User: Here is a 79-residue minibinder designed against Mth938-like domain-containing protein.

Target sequence: MKITHYSFGKIVVDGNEYTQDLIVFPDKIFPSWWRKEGHCLCIEDLAEVLKNNVNILVVGTGAYERMRVPASLIEELKQKGIETFVSNTEKAVDLFNQFMDEGKNVAGAFHLTC

Starting design: SRRRLREMTRIMTYLIRRYLPRKYRQFMRLIKLVEGKITEKQEKELLNIARVAAKPERPSEIKDIIELVPDILEKIASQ

Backbone model:
């Protein structure tokens, strides 16, 4: 998987355009990613990440960082063997691609708008 | 350059009057203030935000998206 474009409300992954929030894995995409609380990420929102046995999670919090990622969630993921990196979505896309280039088992959970 | 700003303004005028009418006068003032300060990159971003707000994937987000435009314009105007 390679992300070749991100802008407010749009991402292009392996030549396919997506306009809804999504989770990108090394070999598949979980489209239409819905969160229980739109402004605050919780463990239930990450069920697909947990199913896919990844070692790294990159979280894009939106172009303007309006999705919050509690420190308690990051600690819970660490206890499950998942190292978590959080940033605005433009930076998160770049970091995801960097981990993919390094051959890492990474998932990217991207909020595409605010 | 000015074409993108004009198109964004037309879209946002409709959306602000419908969803955030109390911000309409401030929005129009901000448009005038950012002329001469706003970059091509900022124009492209604002137009894109306006187009997403006009066709939202999730209607519950529409006000949150619309509010970004006056906020961004205010920051540009105050540079």
């Amino acid at each position: 998987m390679k992300i070749t474009h991100y802008s407010f409300g749009k991402i292009v992954v392996d030549g396919n355009e997506y306009t809804q929030d999504l989770i990108v894995f090394p070999d598949k995409i979980f489209p239409s990613w819905w969160r229980k609380e739109g402004h605050c990420l919780c463990i239930e929102d990450l069920a697909e990440v947990l199913k896919n046995n990844v070692n790294i999670l990159v979280v894009g919090t939106g172009a303007y960082e309006r999705m919050r990622v509690p420190a308690s969630l990051i600690e819970e993921l660490k206890q499950k063997g998942i190292e978590t990196f959080v940033s605005n979505t433009e930076k998160a896309v770049d970091l995801f691609n960097q981990f993919m280039d390094e051959g890492k088992n990474v998932a990217g959970a991207f909020h595409l708008t605010c | 350059s000015r074409r993108r700003l004009r198109e964004m303004t037309r879209i946002m005028t409709y959306l602000i009057r419908r969803y955030l009418p109390r911000k309409y006068r401030q929005f129009m003032r901000l448009i005038k203030l950012v002329e001469g300060k706003i970059t091509e990159k900022q124009e492209k971003e604002l137009l894109n935000i306006a187009r997403v707000a006009a066709k939202p994937e999730r209607p519950s987000e529409i006000k949150d998206i619309i509010e970004l435009v006056p906020d961004i314009l205010e920051k540009i105007a105050s540079q």

How does it sit on the target?

Reply: The structures and outcomes here are all computed rather than measured, so read every effect on binding as a prediction.

The binder presents helices 3 and 4 to a patch of target loops. Binder I49, V52, I65 and L68 gather around target F8, while I49, L68 and I72 lie against target Y64, and I65 and L68 also meet target C114.

Among the binder's polar residues, E45 forms a hydrogen bond to target Y64, N48 to the backbone of target F8, and E61 to target T113. In the loop between the helices, binder E57 rests against target T19 and Q20 and hydrogen-bonds to them. Binder R58 bonds to the backbone of target W33 and lies along target W34, close to the like charge of target R35.

User: What does I49P do as the first step?

Reply: It is predicted to bind far worse. Binder I49 reaches from helix 3 to the rings of target F8 and Y64, and with proline there the binder cannot be placed reliably. Proline has less hydrophobic reach and lacks the backbone NH a helix needs, so it probably harms both the contact and the helix. The starting design remains the running best.

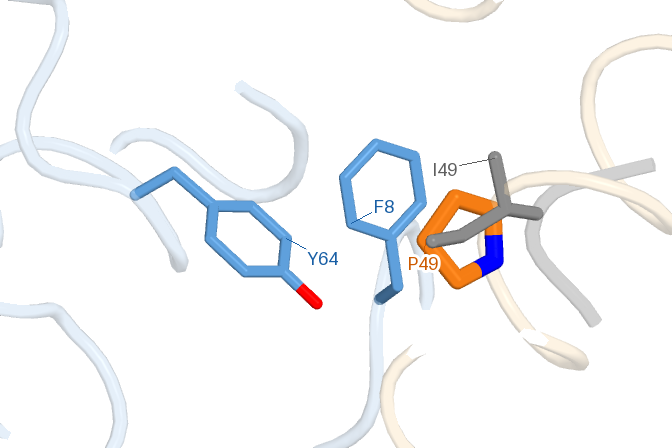
I49P is shown beside target F8 and Y64, with the old side chain in gray, the new one in orange and target residues in blue. Dashes in these pictures mark polar contacts in a single prediction; the discussion ignores those that don't recur across predictions.

User: What about E61L with I72L?

Reply: The pair ranks worse and is dropped. Both changes are in helix 4. Binder L72 still meets target Y64, but L61 cannot make glutamate's hydrogen bond to target T113 and finds no lasting contact instead. Binder E57 also loses its bond to target Q20. These polar losses may outweigh any relief from binder R58 moving away from target R35, though this step does not separate the changes.

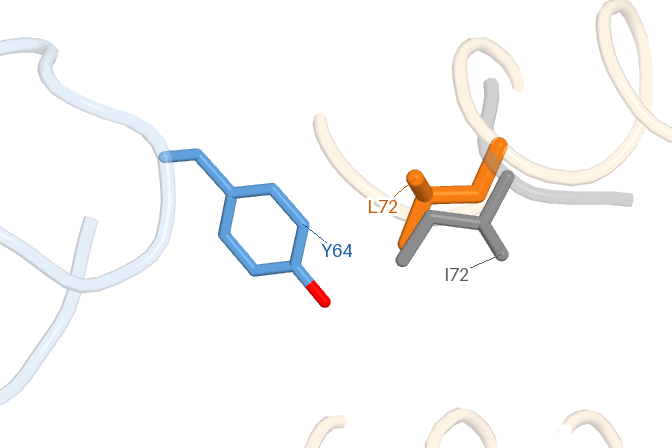
I72L is shown with target Y64.

User: How does L68W fare?

Reply: It is a predicted loss, so leucine stays. From helix 4, binder L68 touches target F8, Y64 and C114. Tryptophan keeps target C114 and reaches target R66, but leaves the aromatic rings. Binder I65 gains contact with target T113, while the bonds from binder E57 to target Q20 and binder E61 to target T113 disappear. The bulky indole probably cannot fit where leucine does.

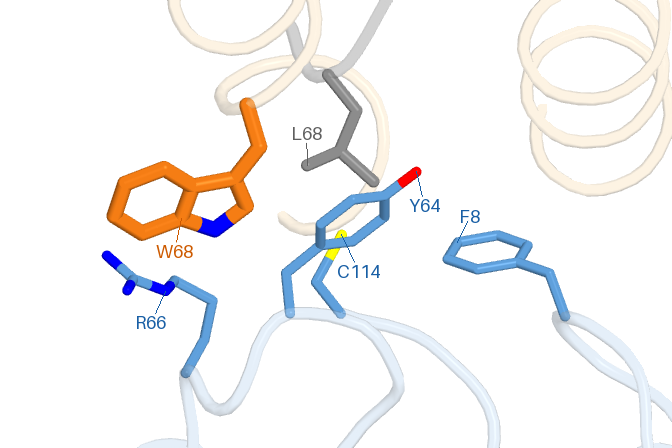
L68W is shown among target F8, Y64, R66 and C114.

User: And K41A together with P56R?

Reply: This design is predicted to bind better and becomes the running best, carrying both changes forward. Binder position 41, in helix 3, has no consistent target contact before or after. In the loop, P56 had none either, but R56 hydrogen-bonds to the backbone of target T19. The pose shifts: binder I65 gains target T113, N48 loses its bond to target F8, and E57 lets go of target Q20.

Arginine's long side chain is well suited to donating hydrogen bonds to an exposed backbone. That is a plausible reason for the gain, but neither change is tested alone.

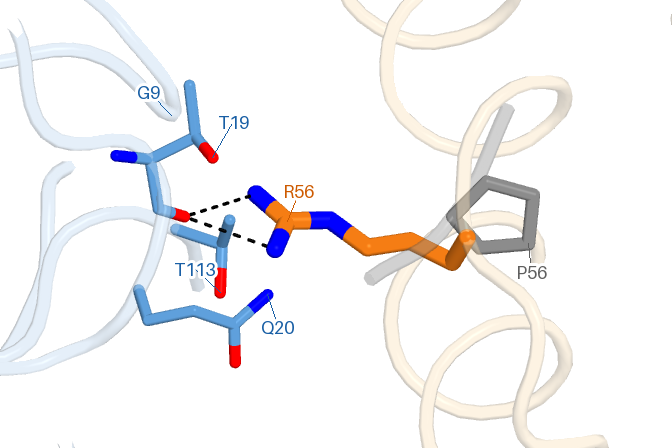
P56R is shown with target G9, T19, Q20 and T113.

User: On that design, what do V52Y and I72L give?

Reply: A large predicted loss, and neither is kept. Binder V52 in helix 3 touches only target F8, whereas tyrosine also reaches target G9 and T113 and bonds to the backbone of target T19. Meanwhile binder R56 loses its own bond to that backbone, and I65 comes away from target T113 and C114. Binder L72 retains target Y64. The tyrosine may be displacing its neighbors, gaining contacts at their expense.

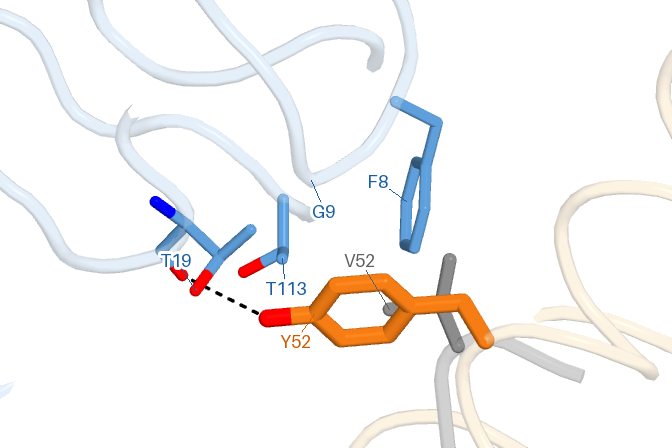
V52Y is shown with target F8, G9, T19 and T113.

User: What happens with R4H?

Reply: It ranks about the same, leaving the running best as it is. Binder position 4 is in helix 1, where neither residue engages the target. Binder L68 picks up a contact with target R66, with no evident benefit.

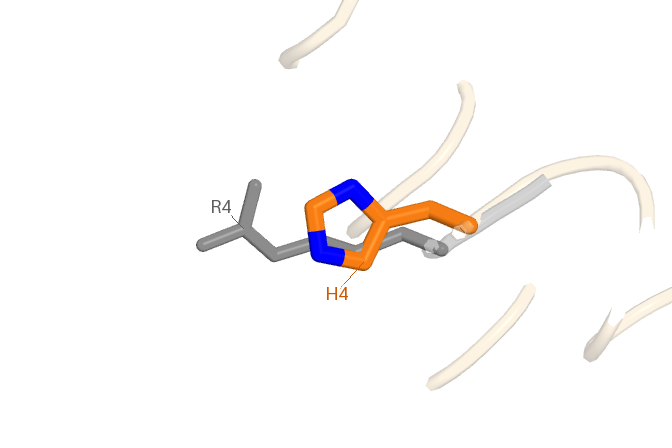
R4H is shown with no target residue close enough to draw.

User: How about E45R and R56H?

Reply: Together they rank far worse and are set aside. The running best has hydrogen bonds from binder E45, in helix 3, to target Y64 and from binder R56 to the backbone of target T19. The variant has no dependable pose. Arginine cannot accept a hydrogen bond as glutamate does, and histidine has less reach than arginine, so either change could be responsible.

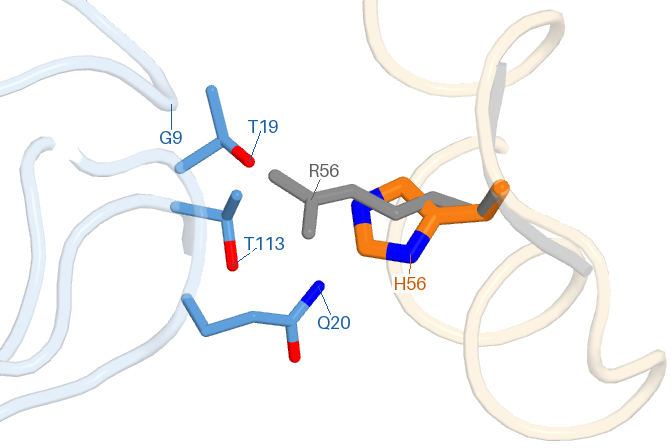
R56H is shown near target G9, T19, Q20 and T113, with the variant laid onto the earlier design's pose.

User: What comes of V52M with E61K?

Reply: That variant is predicted to bind far worse, so the running best stands. Binder M52 touches target F8 as valine did, and position 61 has no steady partner here as either glutamate or lysine. Binder N48 regains its bond to the backbone of target F8, but R56 loses its bond to target T19 and I65 leaves target T113. Those losses also accompanied Y52, suggesting that larger residues at 52 crowd this corner. The charge reversal at 61 may contribute too.

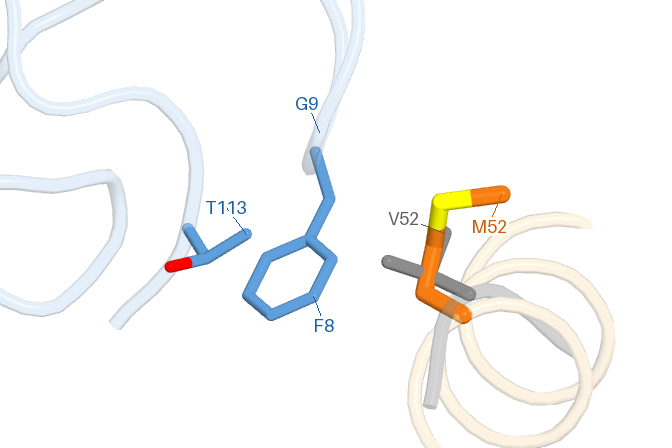
V52M is shown with target F8, G9 and T113.

User: What does P70I do?

Reply: It ranks better and joins K41A and P56R in the running best. Binder position 70, in helix 4, makes no sustained target contact with either side chain. Elsewhere, binder R56 adds a hydrogen bond to the backbone of target G9, and I65 loses target T113. The benefit appears indirect: removing a proline may steady the helix that presents binder I65, L68 and I72.

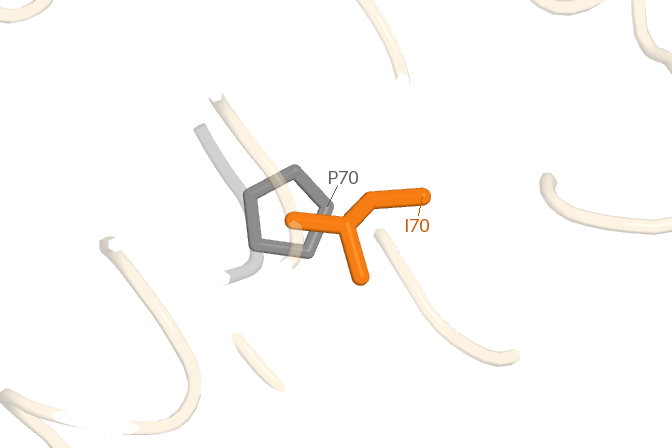
P70I is shown with no target residue near enough to include.

User: From there, what about N48V?

Reply: Predicted binding is essentially unchanged, and asparagine stays. Binder N48, in helix 3, only grazes target F8 in the running best, and valine does likewise. With the original hydrogen bond already gone, there seems little to lose.

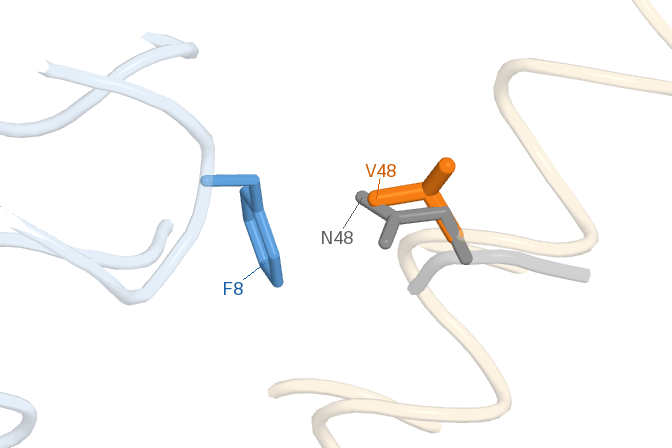
N48V is shown beside target F8.

User: And N48L combined with R58H?

Reply: The combination ranks about level and is not adopted. Binder L48 still only brushes target F8, so a larger hydrophobic side chain finds no firmer hold. In the loop, binder R58 is by now in marginal contact with target Q20 and W34, and histidine gives that up at no apparent cost.

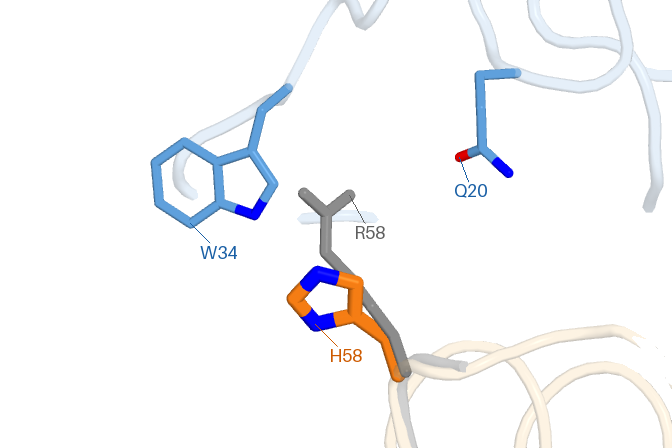
R58H is shown with target Q20 and W34.

User: How do I49R and D71P turn out?

Reply: They bring a large predicted loss and are discarded. In the running best, binder I49 nestles against target F8 and Y64, and binder D71 in helix 4 forms a salt bridge with target R66. No trustworthy pose emerges for the variant. One change puts a charge into a hydrophobic contact, while the other removes an acid and puts proline into a helix. Both are plausible causes, and their shares are unknown.

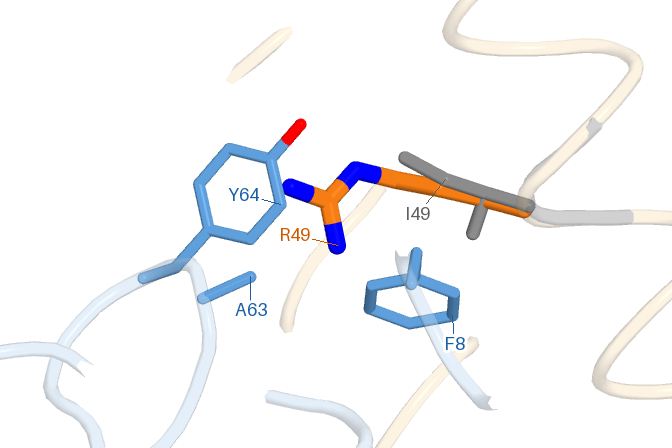
I49R is shown near target F8, A63 and Y64, with the variant overlaid on the earlier design's pose.

User: What about R4H with I31V?

Reply: There is no clear predicted gain or loss, so neither is carried forward. These binder positions, in helices 1 and 2, have no regular contact with the target before or after, which probably explains the tolerance.

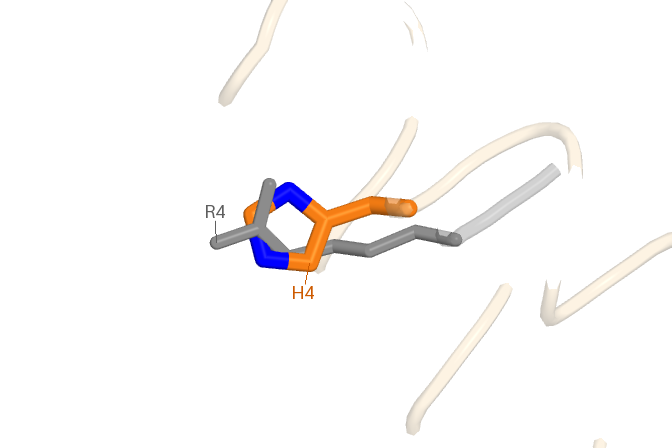
R4H is shown without target residues, since none lies close enough.

User: What is the effect of R58D?

Reply: The ranking hardly moves, and arginine is retained. Aspartate reverses the charge at this binder loop position and loses the faint contact with target Q20 and W34. Along with the histidine variant, this suggests that R58 contributes little in the current pose.

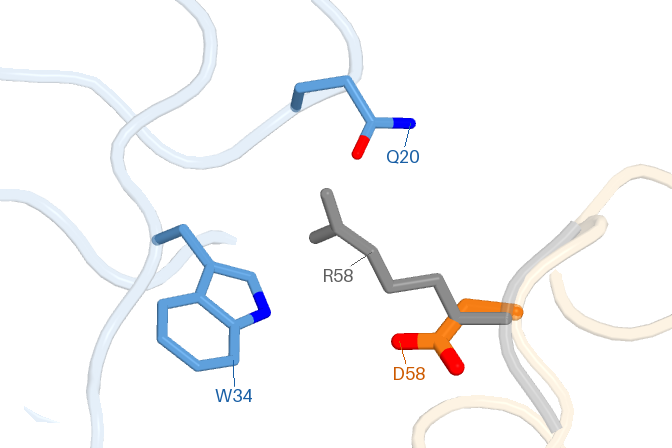
R58D is shown with target Q20 and W34.

User: And I72L by itself?

Reply: It is predicted to bind about as well as the running best, which keeps isoleucine. Either side chain lies against target Y64, as suits their similar size and hydrophobicity. This points toward E61L and V52Y as the causes of the earlier losses involving I72L, although those steps began from different designs.

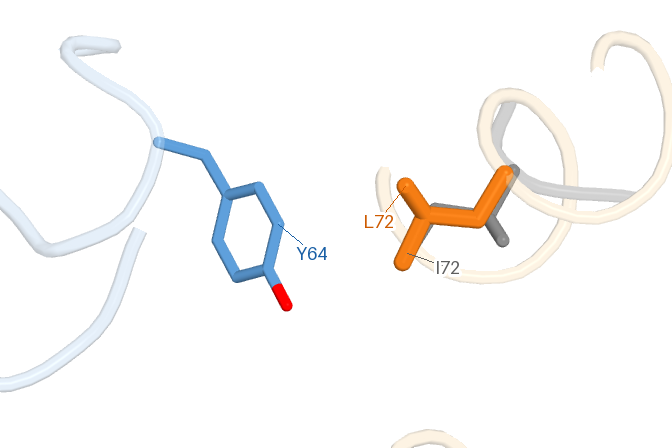
I72L is shown next to target Y64.

User: What do R56K and L68I do together?

Reply: They rank worse, and both are left behind. Binder K56 keeps the backbone bond to target T19 but loses the one to target G9. Binder I68 keeps target Y64 and C114 but trades target F8 for R66. Lysine's single amino group may not span the backbone sites as arginine's broad tip does, and isoleucine's earlier branch may steer it away from target F8. Either could account for the loss.

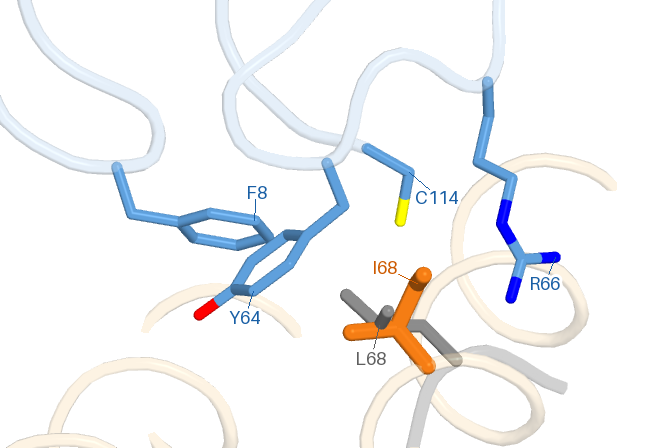
L68I is shown among target F8, Y64, R66 and C114.

User: How does T39S compare?

Reply: It is neutral in the predictions, so threonine remains. The change removes a methyl group from a binder loop position that holds no stable contact with the target either way.

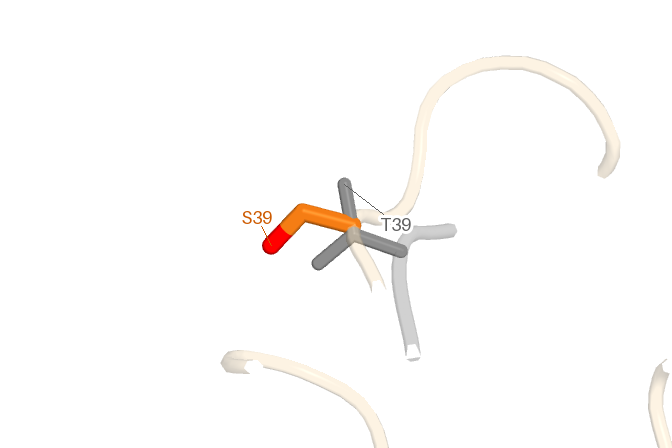
T39S is shown with no target residue within drawing range.

User: What about E61K with D64K?

Reply: The pair is predicted to bind far worse, and the running best is unchanged. In helix 4, binder E61 only skims target T113 and binder D64 only skims target C114, yet with lysines the binder's placement becomes uncertain. Such light contacts do not explain so large a loss. Turning two acids into bases may upset the local electrostatics, either with the target or within the binder.

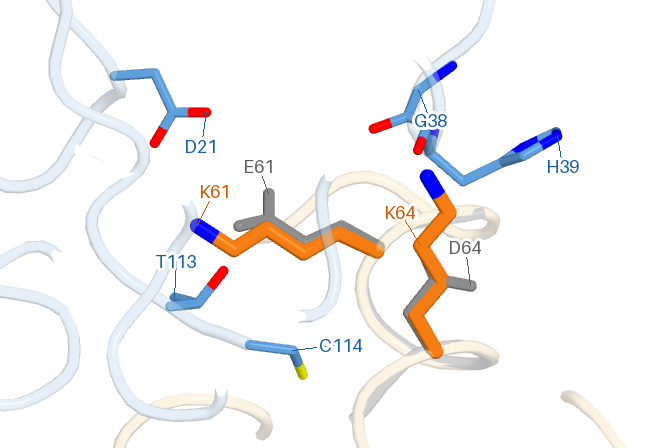
D64K and E61K are shown near target D21, G38, H39, T113 and C114, with the variant laid onto the earlier design's pose.

User: Which design is best overall, and what does this target want from a binder?

Reply: The best design carries K41A, P56R and P70I. It ranks far better than the start, and its interface is predicted with confidence.

Final design: SRRRLREMTRIMTYLIRRYLPRKYRQFMRLIKLVEGKITEAQEKELLNIARVAAKRERPSEIKDIIELVIDILEKIASQ

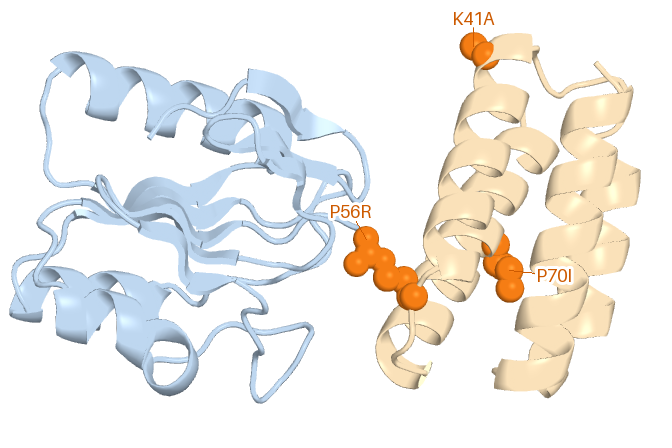
The whole final complex is shown with the target in pale blue, the binder in pale orange and the side chains that differ from the start as orange spheres.

The predictions favor a helical face of aliphatic side chains, binder I49, V52, I65, L68 and I72, over target F8, Y64 and C114. They favor keeping isoleucine at 49, a compact valine at 52 and leucine at 68, where both replacements lose target F8. Position 72 accepts isoleucine or leucine.

Around that face, the favored design has an acid at binder 45 to hydrogen-bond with target Y64, an acid at 71 to pair with target R66, and arginine at 56 to reach the backbone of target G9 and T19. The evidence for each comes from modeled contacts and paired changes. Removing the proline at binder 70 is a predicted gain on its own, despite the lack of direct contact.

The predictions argue against proline in the contacting helices, a positive charge at 49, and extra bulk at 52 or 68. They also counsel keeping the acids at 61 and 64, since every variant replacing them ranks worse, though always alongside another change. The changes tried at binder 4, 31, 39, 48 and 58 make little predicted difference.